Biochemist: The target is a bacterial UBP-type domain-containing protein: MTATVDPHLMYVRNVLPRTPQGCEECLVGGSSWPHLRLCPRCGHVGCCDSSPMRHASRHAHAVGDPIVESYEPGENWRWCYVDQAFA

The starting binder is: QKKRNIRKLMKAMKKVFEKYKDADESEDRKFKDEAGDLLQENLGIDAGSFDDFFKAMRKAYRKSPAAFERKLEQFAAFLEANQ

Folding the sequences together gives this model.
Amino acid sequence: MTATVDPHLMYVRNVLPRTPQGCEECLVGGSSWPHLRLCPRCGHVGCCDSSPMRHASRHAHAVGDPIVESYEPGENWRWCYVDQAFA
Amino acid sequence: QKKRNIRKLMKAMKKVFEKYKDADESEDRKFKDEAGDLLQENLGIDAGSFDDFFKAMRKAYRKSPAAFERKLEQFAAFLEANQ
């Protein structure tokens, strides 16, 4: 049943994380990440908004990908930046 | 059992949001600490995982009681489905 499904989930794909060990940008620049996010459209792994650099949300805004998912063990949620809601 | 525990947590979260309903941005850290403590203590959930949701909840609370309740119900339903 799709009546309650966020329409932005149409951008979700089965992708592998590009940098499984951590935030792509932080690994290069030496910053830290309390929690990781995965872009399910392209595989970008970025740090959360509680981190100094907030790479995941910055990536999402820069490329226009509305959906992010948790990249933390035991978490399987997605968030839609456009609708400000779990997806 | 989990549904009742989640509903009790949501009532406690509502009280925290009401406590800080008139807070300005200078009190956001205190709000996040209190809300995060409830998640950690009751469900073992790290509050940092839900940064975006807490921001959306405060925006909804400032908009209307109905918008706040819809967001709270979304969170409870999400927790029930994923816990």
């Amino acid at each position: 049943m799709t009546a309650t499904v966020d329409p932005h989930l149409m951008y979700v794909r089965n992708v592998l994380p590009r940098t499984p060990q951590g935030c792509e940008e932080c690994l290069v620049g030496g910053s830290s990440w309390p929690h990781l996010r995965l872009c399910p459209r392209c595989g970008h792994v970025g740090c959360c908004d509680s981190s100094p650099m907030r790479h995941a949300s910055r990536h999402a805004h820069a490329v226009g990908d509305p959906i992010v998912e948790s990249y933390e063990p035991g978490e399987n949620w997605r968030w839609c930046y456009v609708d400000q809601a779990f997806a | 059992q989990k549904k009742r525990n989640i509903r009790k947590l949501m009532k406690a979260m509502k009280k925290v949001f009401e406590k800080y309903k008139d807070a300005d941005e200078s009190e956001d850290r205190k709000f996040k600490d209190e809300a995060g403590d409830l998640l950690q203590e009751n469900l073992g959930i790290d509050a940092g995982s839900f940064d975006d949701f807490f921001k959306a909840m405060r925006k909804a609370y400032r908009k209307s009681p109905a918008a706040f309740e819809r967001k709270l119900e979304q969170f409870a339903a999400f927790l029930e489905a994923n816990q």

Structural biologist: All the structures and binding effects here come from computation, not measurement.

Biochemist: The binder's loop residue Phe50 and helix 4 residue Phe78 both lie against target Trp77 and Phe86, while Asp51, in helix 3, touches target Asp49 and hydrogen-bonds to Ser50. Does F50L+D51E+F78H strengthen binding?

Structural biologist: No, predicted binding matches the starting design, which remains our template. Leu50 keeps both aromatic partners, His78 keeps only Phe86, and Glu51 rests on Ser50 without hydrogen bonds. Binder Lys71 gains a bond to the target's Asp83 backbone, so losses and gains may cancel.

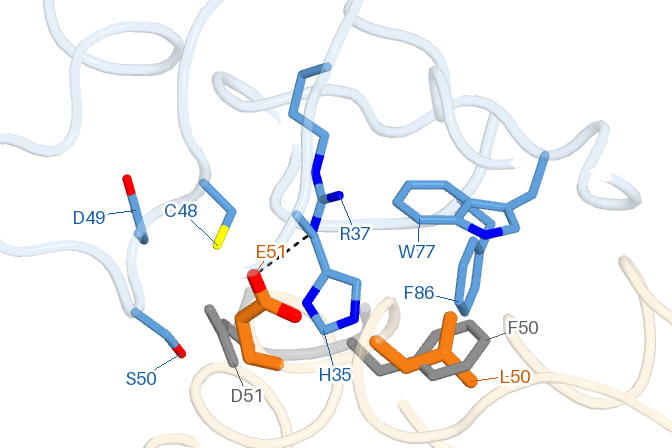
D51E and F50L, with old side chains gray, new ones orange, and target residues, including Ser50, Trp77 and Phe86, blue. These views use one predicted model apiece and draw its polar contacts as dashes; the description keeps to bonds found in a majority of the models.

Biochemist: Ala56, in helix 3, sits against target Trp79. With A56N, is binding tightened or loosened?

Structural biologist: Loosened, by the look of the prediction, so we keep alanine. No reliable pose emerges, but a larger, polar side chain probably fits badly where a methyl group meets the indole ring.

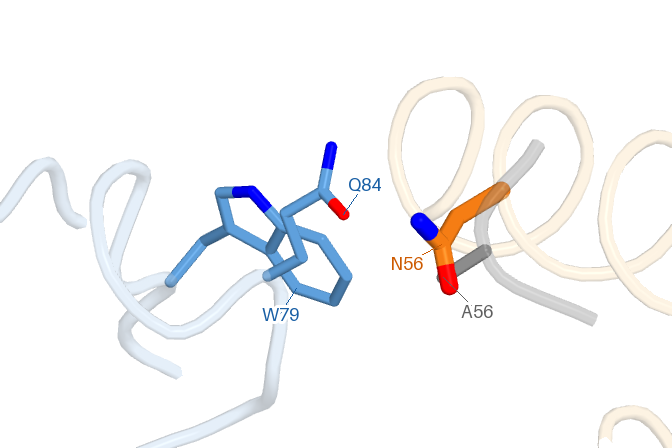
A56N beside target Trp79 and Gln84.

Biochemist: What would you expect from F50Y alone, at that contact with target Trp77 and Phe86?

Structural biologist: Expect roughly unchanged binding, and the same template. Tyr50 holds on to Phe86 but leaves Trp77, suggesting some latitude in how this ring sits.

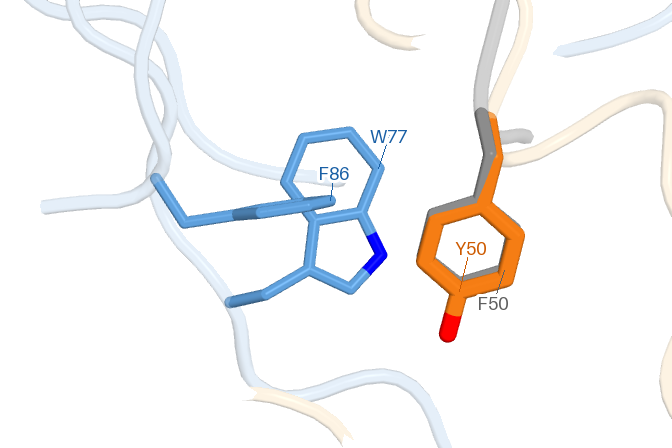
F50Y with target Trp77 and Phe86.

Biochemist: The backbone of loop residue Gly48 hydrogen-bonds to target Arg37. How does G48Q look for binding?

Structural biologist: Unremarkable, with predicted binding unchanged, so it isn't adopted. Gln48 preserves that bond, which needs no side chain, and adds a contact with target His35 that apparently contributes little.

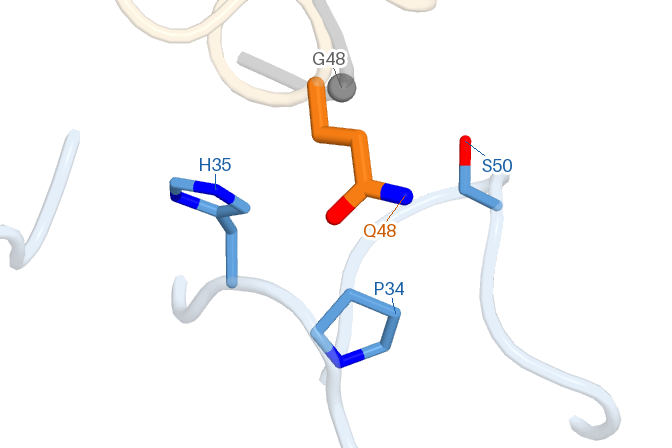
G48Q near target Pro34, His35 and Ser50.

Biochemist: G48P+F53Q changes that glycine along with Phe53, which reaches from helix 3 to target Trp79 and Phe86. Would this variant bind less well than the template?

Structural biologist: No, it is predicted to bind better, and becomes the template. Gln53 contacts Trp77 as well as Trp79 and Phe86. Pro48 only grazes target His35 and Glu75, but binder Ser49 gains contact with His35 and further hydrogen bonds to Arg37 and Glu75. Meanwhile, binder Asp46 leaves His35 and Phe50 leaves Phe86. Proline may stiffen the loop and glutamine may lie well along the rings, though neither is tested alone.

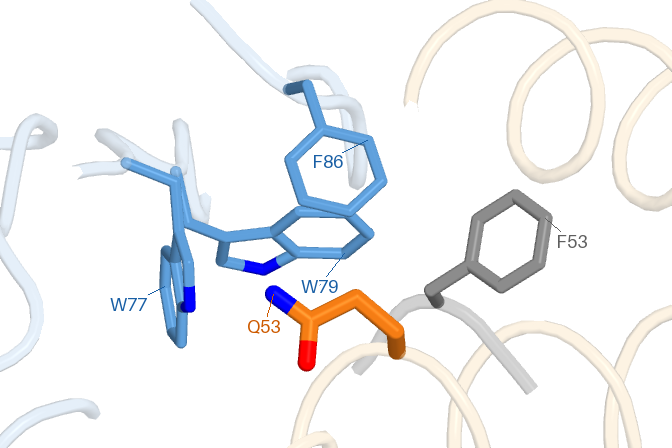
F53Q among target Trp77, Trp79 and Phe86.

Biochemist: Asp52, in helix 3, now forms a salt bridge with target Arg37, hydrogen-bonds to Tyr81 and the Asp49 backbone, and touches Trp79. Does D52E bring stronger binding?

Structural biologist: Yes, stronger binding is predicted, and we carry it forward. Glu52 keeps the salt bridge and backbone bond, gives up the Tyr81 bond, and now also lies against Arg37. The extra methylene probably improves the fit, although the acid stays near the negatively charged Asp49.

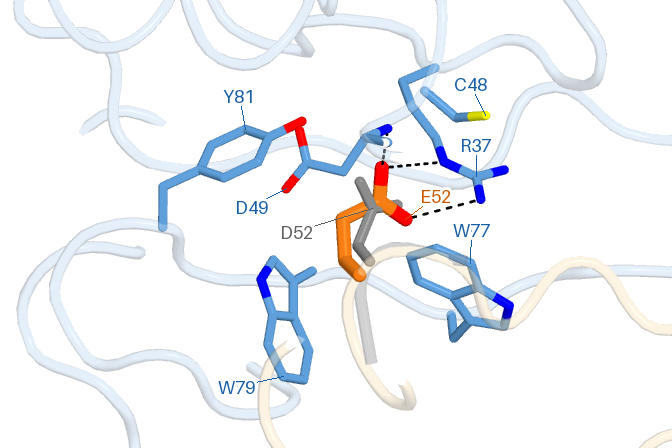
D52E with target Arg37, Asp49, Trp79 and Tyr81.

Biochemist: Lys11 in helix 1 and Met57 in helix 3 have no lasting target contact, while Lys71 in helix 4 bonds to the target's Gln84 backbone. Does K11R+M57I+K71Q tighten or loosen binding?

Structural biologist: It tightens it in the model, giving a new template. Gln71 keeps the bond, and Arg11 and Ile57 still make no steady contact. The unmutated binder residue Gln74 now meets target Ala85 and Phe86, bonding to the latter's backbone. Helix 4 may settle more favorably, but I can't say which mutation is responsible.

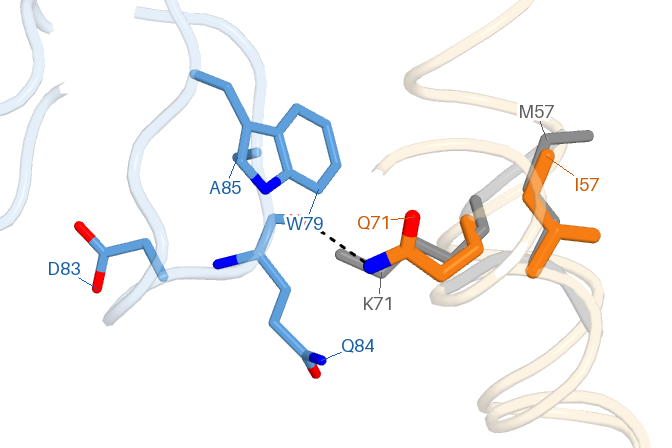
K71Q and M57I near target Trp79, Asp83, Gln84 and Ala85.

Biochemist: Pro48 skims target His35 and Glu75, Glu52 pairs with Arg37, and Gln74 bonds to the backbone of Gln84 and Phe86. What would you expect from P48N+E52A+Q74W?

Structural biologist: Expect much weaker binding, with no trustworthy pose; the template stands. Alanine cannot form the salt bridge, and bulky tryptophan is unlikely to reproduce glutamine's hydrogen bonds. Either could matter, as could losing proline.

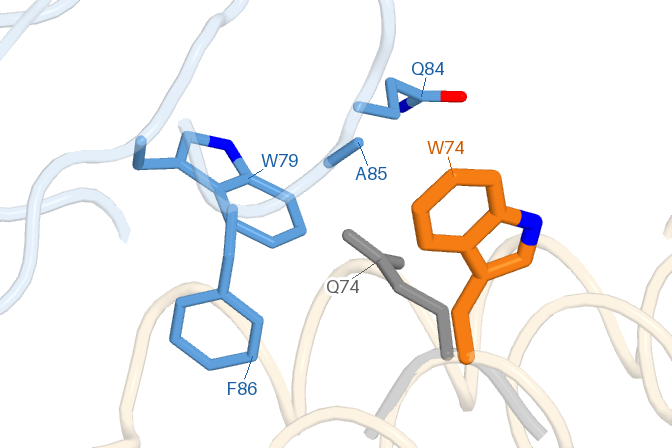
Q74W overlaid on the template's pose, near target Gln84, Ala85 and Phe86.

Biochemist: Glu25, in helix 2, has no stable contact with the target. How does E25D look?

Structural biologist: Neutral in the prediction, so Glu25 stays. Aspartate keeps the charge and likewise finds no partner on the target.

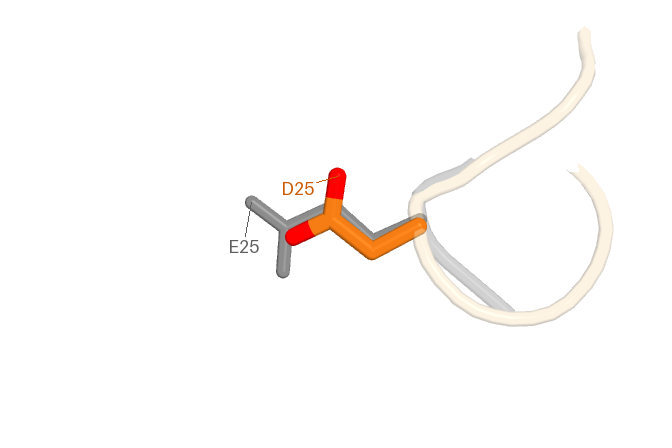
E25D, with no target residue near enough to draw.

Biochemist: Arg29 in helix 2 is off the interface, Phe50 again touches target Trp77 and Phe86, and Lys59 in helix 3 brushes Gln84. Would R29E+F50Y+K59R bind less well?

Structural biologist: No, about as well by the prediction, and the template is unchanged. Glu29 finds no partner, Tyr50 keeps only Trp77, and Arg59 hydrogen-bonds to Gln84. Binder Lys32 loses a bond the template makes to target Ser50. These look like minor exchanges.

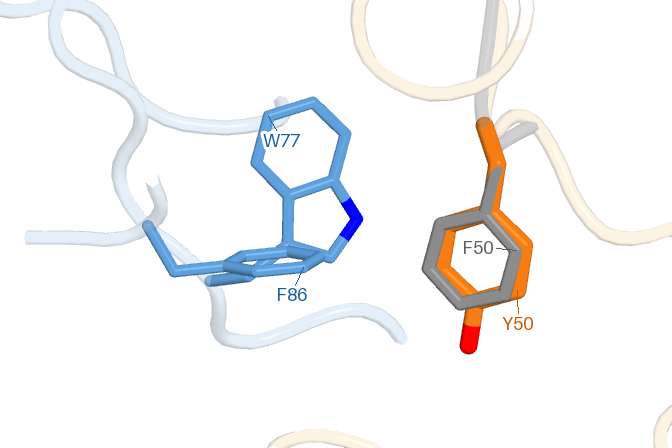
F50Y beside target Trp77 and Phe86.

Biochemist: Does R29E+K59R, leaving Phe50 in place, improve on the template?

Structural biologist: No, computed binding is level, so we pass it over. Arg59 again bonds to Gln84 and Glu29 remains uninvolved. Tyrosine therefore doesn't seem to have been hiding a gain.

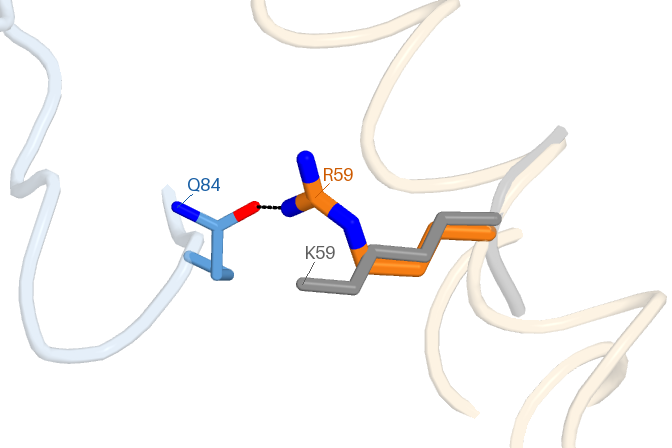
K59R next to target Gln84.

Biochemist: Asp51 now bridges to target Arg37, hydrogen-bonds to His35 and Ser50, and touches Cys48. Phe78 still meets Trp77 and Phe86. With D51E+F78L, is binding tighter or looser?

Structural biologist: Far looser, the prediction says, and the variant is dropped. No dependable pose is found. Glutamate may overreach that polar network, and leucine lacks a ring to lay against the aromatics. Glu51 was tolerated in our first variant, but Asp51 had fewer partners then.

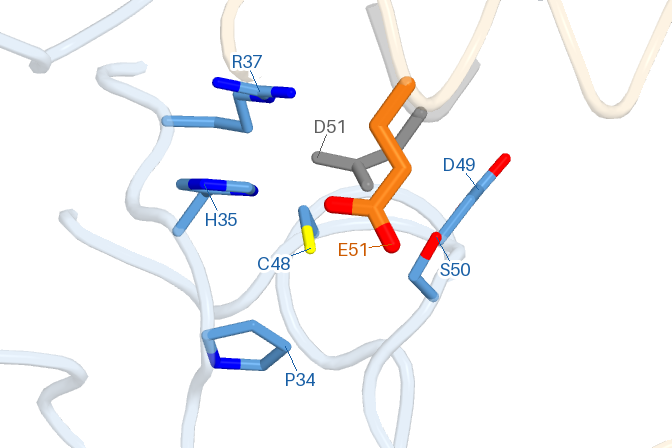
D51E overlaid on the template's pose, near target His35, Arg37, Cys48 and Ser50.

Biochemist: What would you expect from F50H+E52D+F75I? Phe50 meets target Trp77 and Phe86, Glu52 pairs with Arg37, and Phe75 in helix 4 leans on Phe86.

Structural biologist: Much weaker binding is likely, so the template holds. Without a credible pose I can only infer that shortening the acid reverses its earlier gain, while histidine and isoleucine cover the aromatic patch less well.

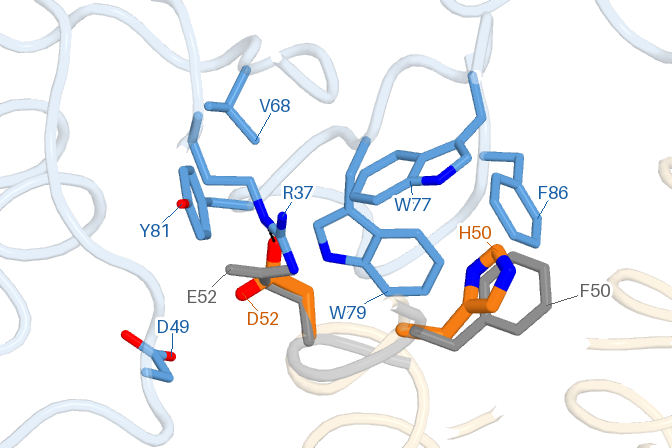
E52D and F50H with target Arg37, Trp77, Trp79 and Phe86.

Biochemist: D51E+E52D swaps the neighboring acids, both partners of target Arg37. How does that look?

Structural biologist: Poor; predicted binding deteriorates sharply, and the swap is discarded. Glu51 still bonds to target Ser50 but loses His35 and Arg37. Asp52 keeps its salt bridge but loses the Asp49 backbone bond. Binder Lys32, Ser49 and Lys55 also shed contacts. Total charge is the same, so side-chain length appears to matter.

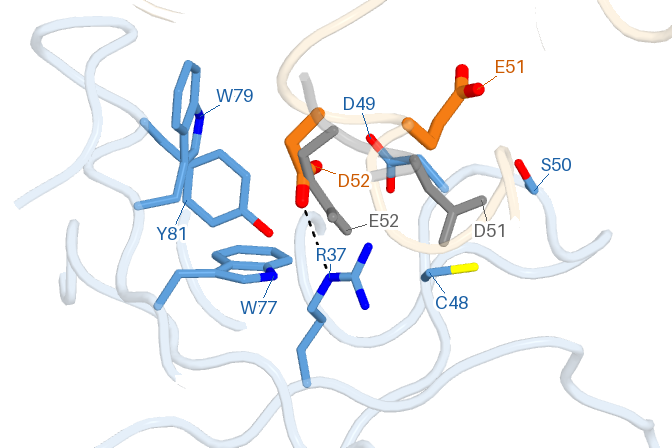
E52D and D51E with target Arg37, Asp49, Ser50 and Trp79.

Biochemist: Back to Lys59 and its light contact with target Gln84. Would K59R alone bind less well?

Structural biologist: No, it is expected to bind about equally, so lysine stays. The Gln84 hydrogen bond reappears, but it is perhaps too exposed to water to be worth much.

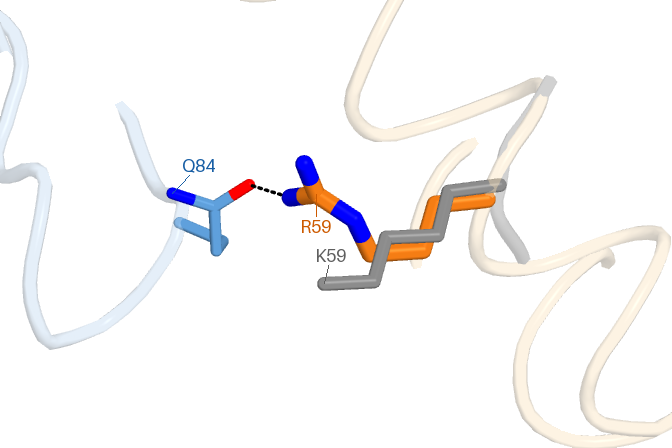
K59R with target Gln84.

Biochemist: In the loop, Ala47 just reaches target Glu75, and Pro48 grazes Glu75 and His35. Does A47G+P48E strengthen binding?

Structural biologist: No, modelled binding weakens greatly, and we keep the template. Gly47 loses contact, and Glu48 merely skims target His35 and Ser50. Binder Asp46 regains its His35 bond, but Ser49 loses bonds to Arg37 and Glu75, and Lys32 its bond to target Ser50. A more flexible loop may position Ser49 less well.

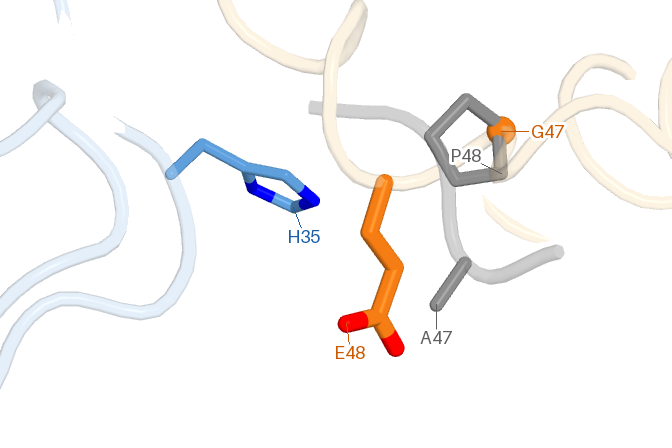
P48E and A47G near target His35, with the template overlaid on the variant's pose.

Biochemist: P48L+Q53D replaces that proline and the glutamine lying on target Trp77, Trp79 and Phe86. Tightened or loosened?

Structural biologist: Greatly loosened in the prediction, with no convincing pose, so it goes no further. Burying a short, charged aspartate against those rings is probably costly, and leucine may also relax the loop.

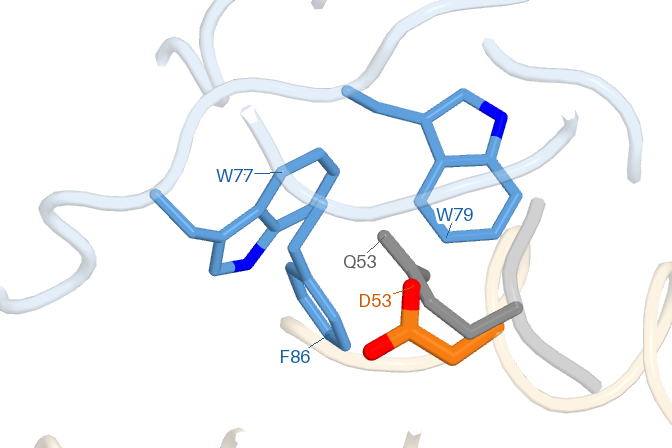
Q53D overlaid on the template's pose, among target Trp77, Trp79 and Phe86.

Biochemist: What would you expect from F50R+F78I, changing both phenylalanines that touch target Trp77 and Phe86?

Structural biologist: Expect far weaker binding, leaving the template in place. The pose is again uncertain. Our first variant tolerated leucine and histidine here, so the trouble may be arginine's charge in a hydrophobic patch, isoleucine's branched shape, or both.

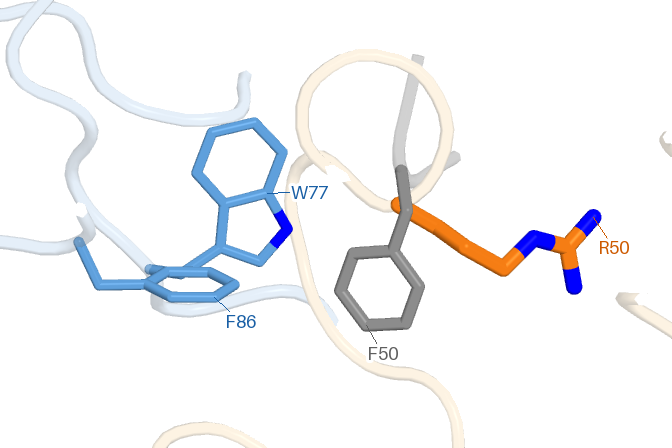
F50R overlaid on the template's pose, beside target Trp77 and Phe86.

Biochemist: Which design comes out best overall?

Structural biologist: The one carrying K11R+G48P+D52E+F53Q+M57I+K71Q, predicted to bind far better than the start, with a confidently modelled interface: QKKRNIRKLMRAMKKVFEKYKDADESEDRKFKDEAGDLLQENLGIDAPSFDEQFKAIRKAYRKSPAAFERQLEQFAAFLEANQ

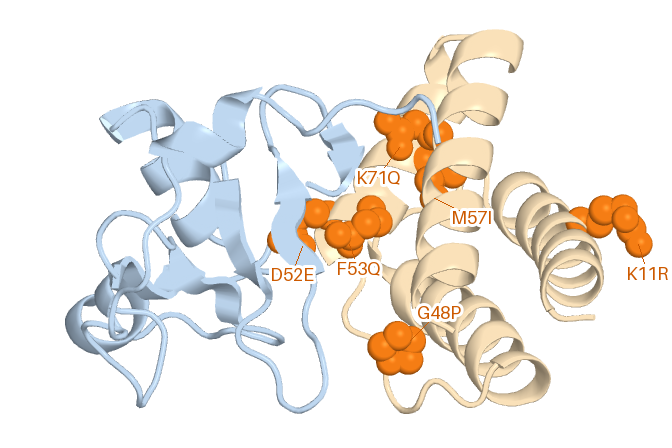
The final complex, with the target pale blue, the binder pale orange and mutated side chains as orange spheres.

Biochemist: So what does this target want from a binder?

Structural biologist: The predictions favor covering its aromatic strand residues, Trp77, Trp79 and Phe86, with uncharged side chains: the binder's Phe50, Gln53, Phe75 and Phe78, plus a small Ala56. Tyrosine also serves at position 50.

Around target Arg37, they favor a short acid at binder position 51 and a longer one at 52. Binder Ser49 bonds to Arg37 and Glu75, perhaps steadied by Pro48, and Lys55 pairs with target Asp49. Gln71 and Gln74 supply hydrogen bonds to the backbone of target Gln84 and Phe86.

Avoid asparagine at 56 and swapping the acids. Judging from combined mutations, also be wary of loosening the loop, putting charge against the aromatic patch, or placing aliphatic side chains at 75 and 78. The changes tried at 25, 29 and 59 bring no predicted benefit.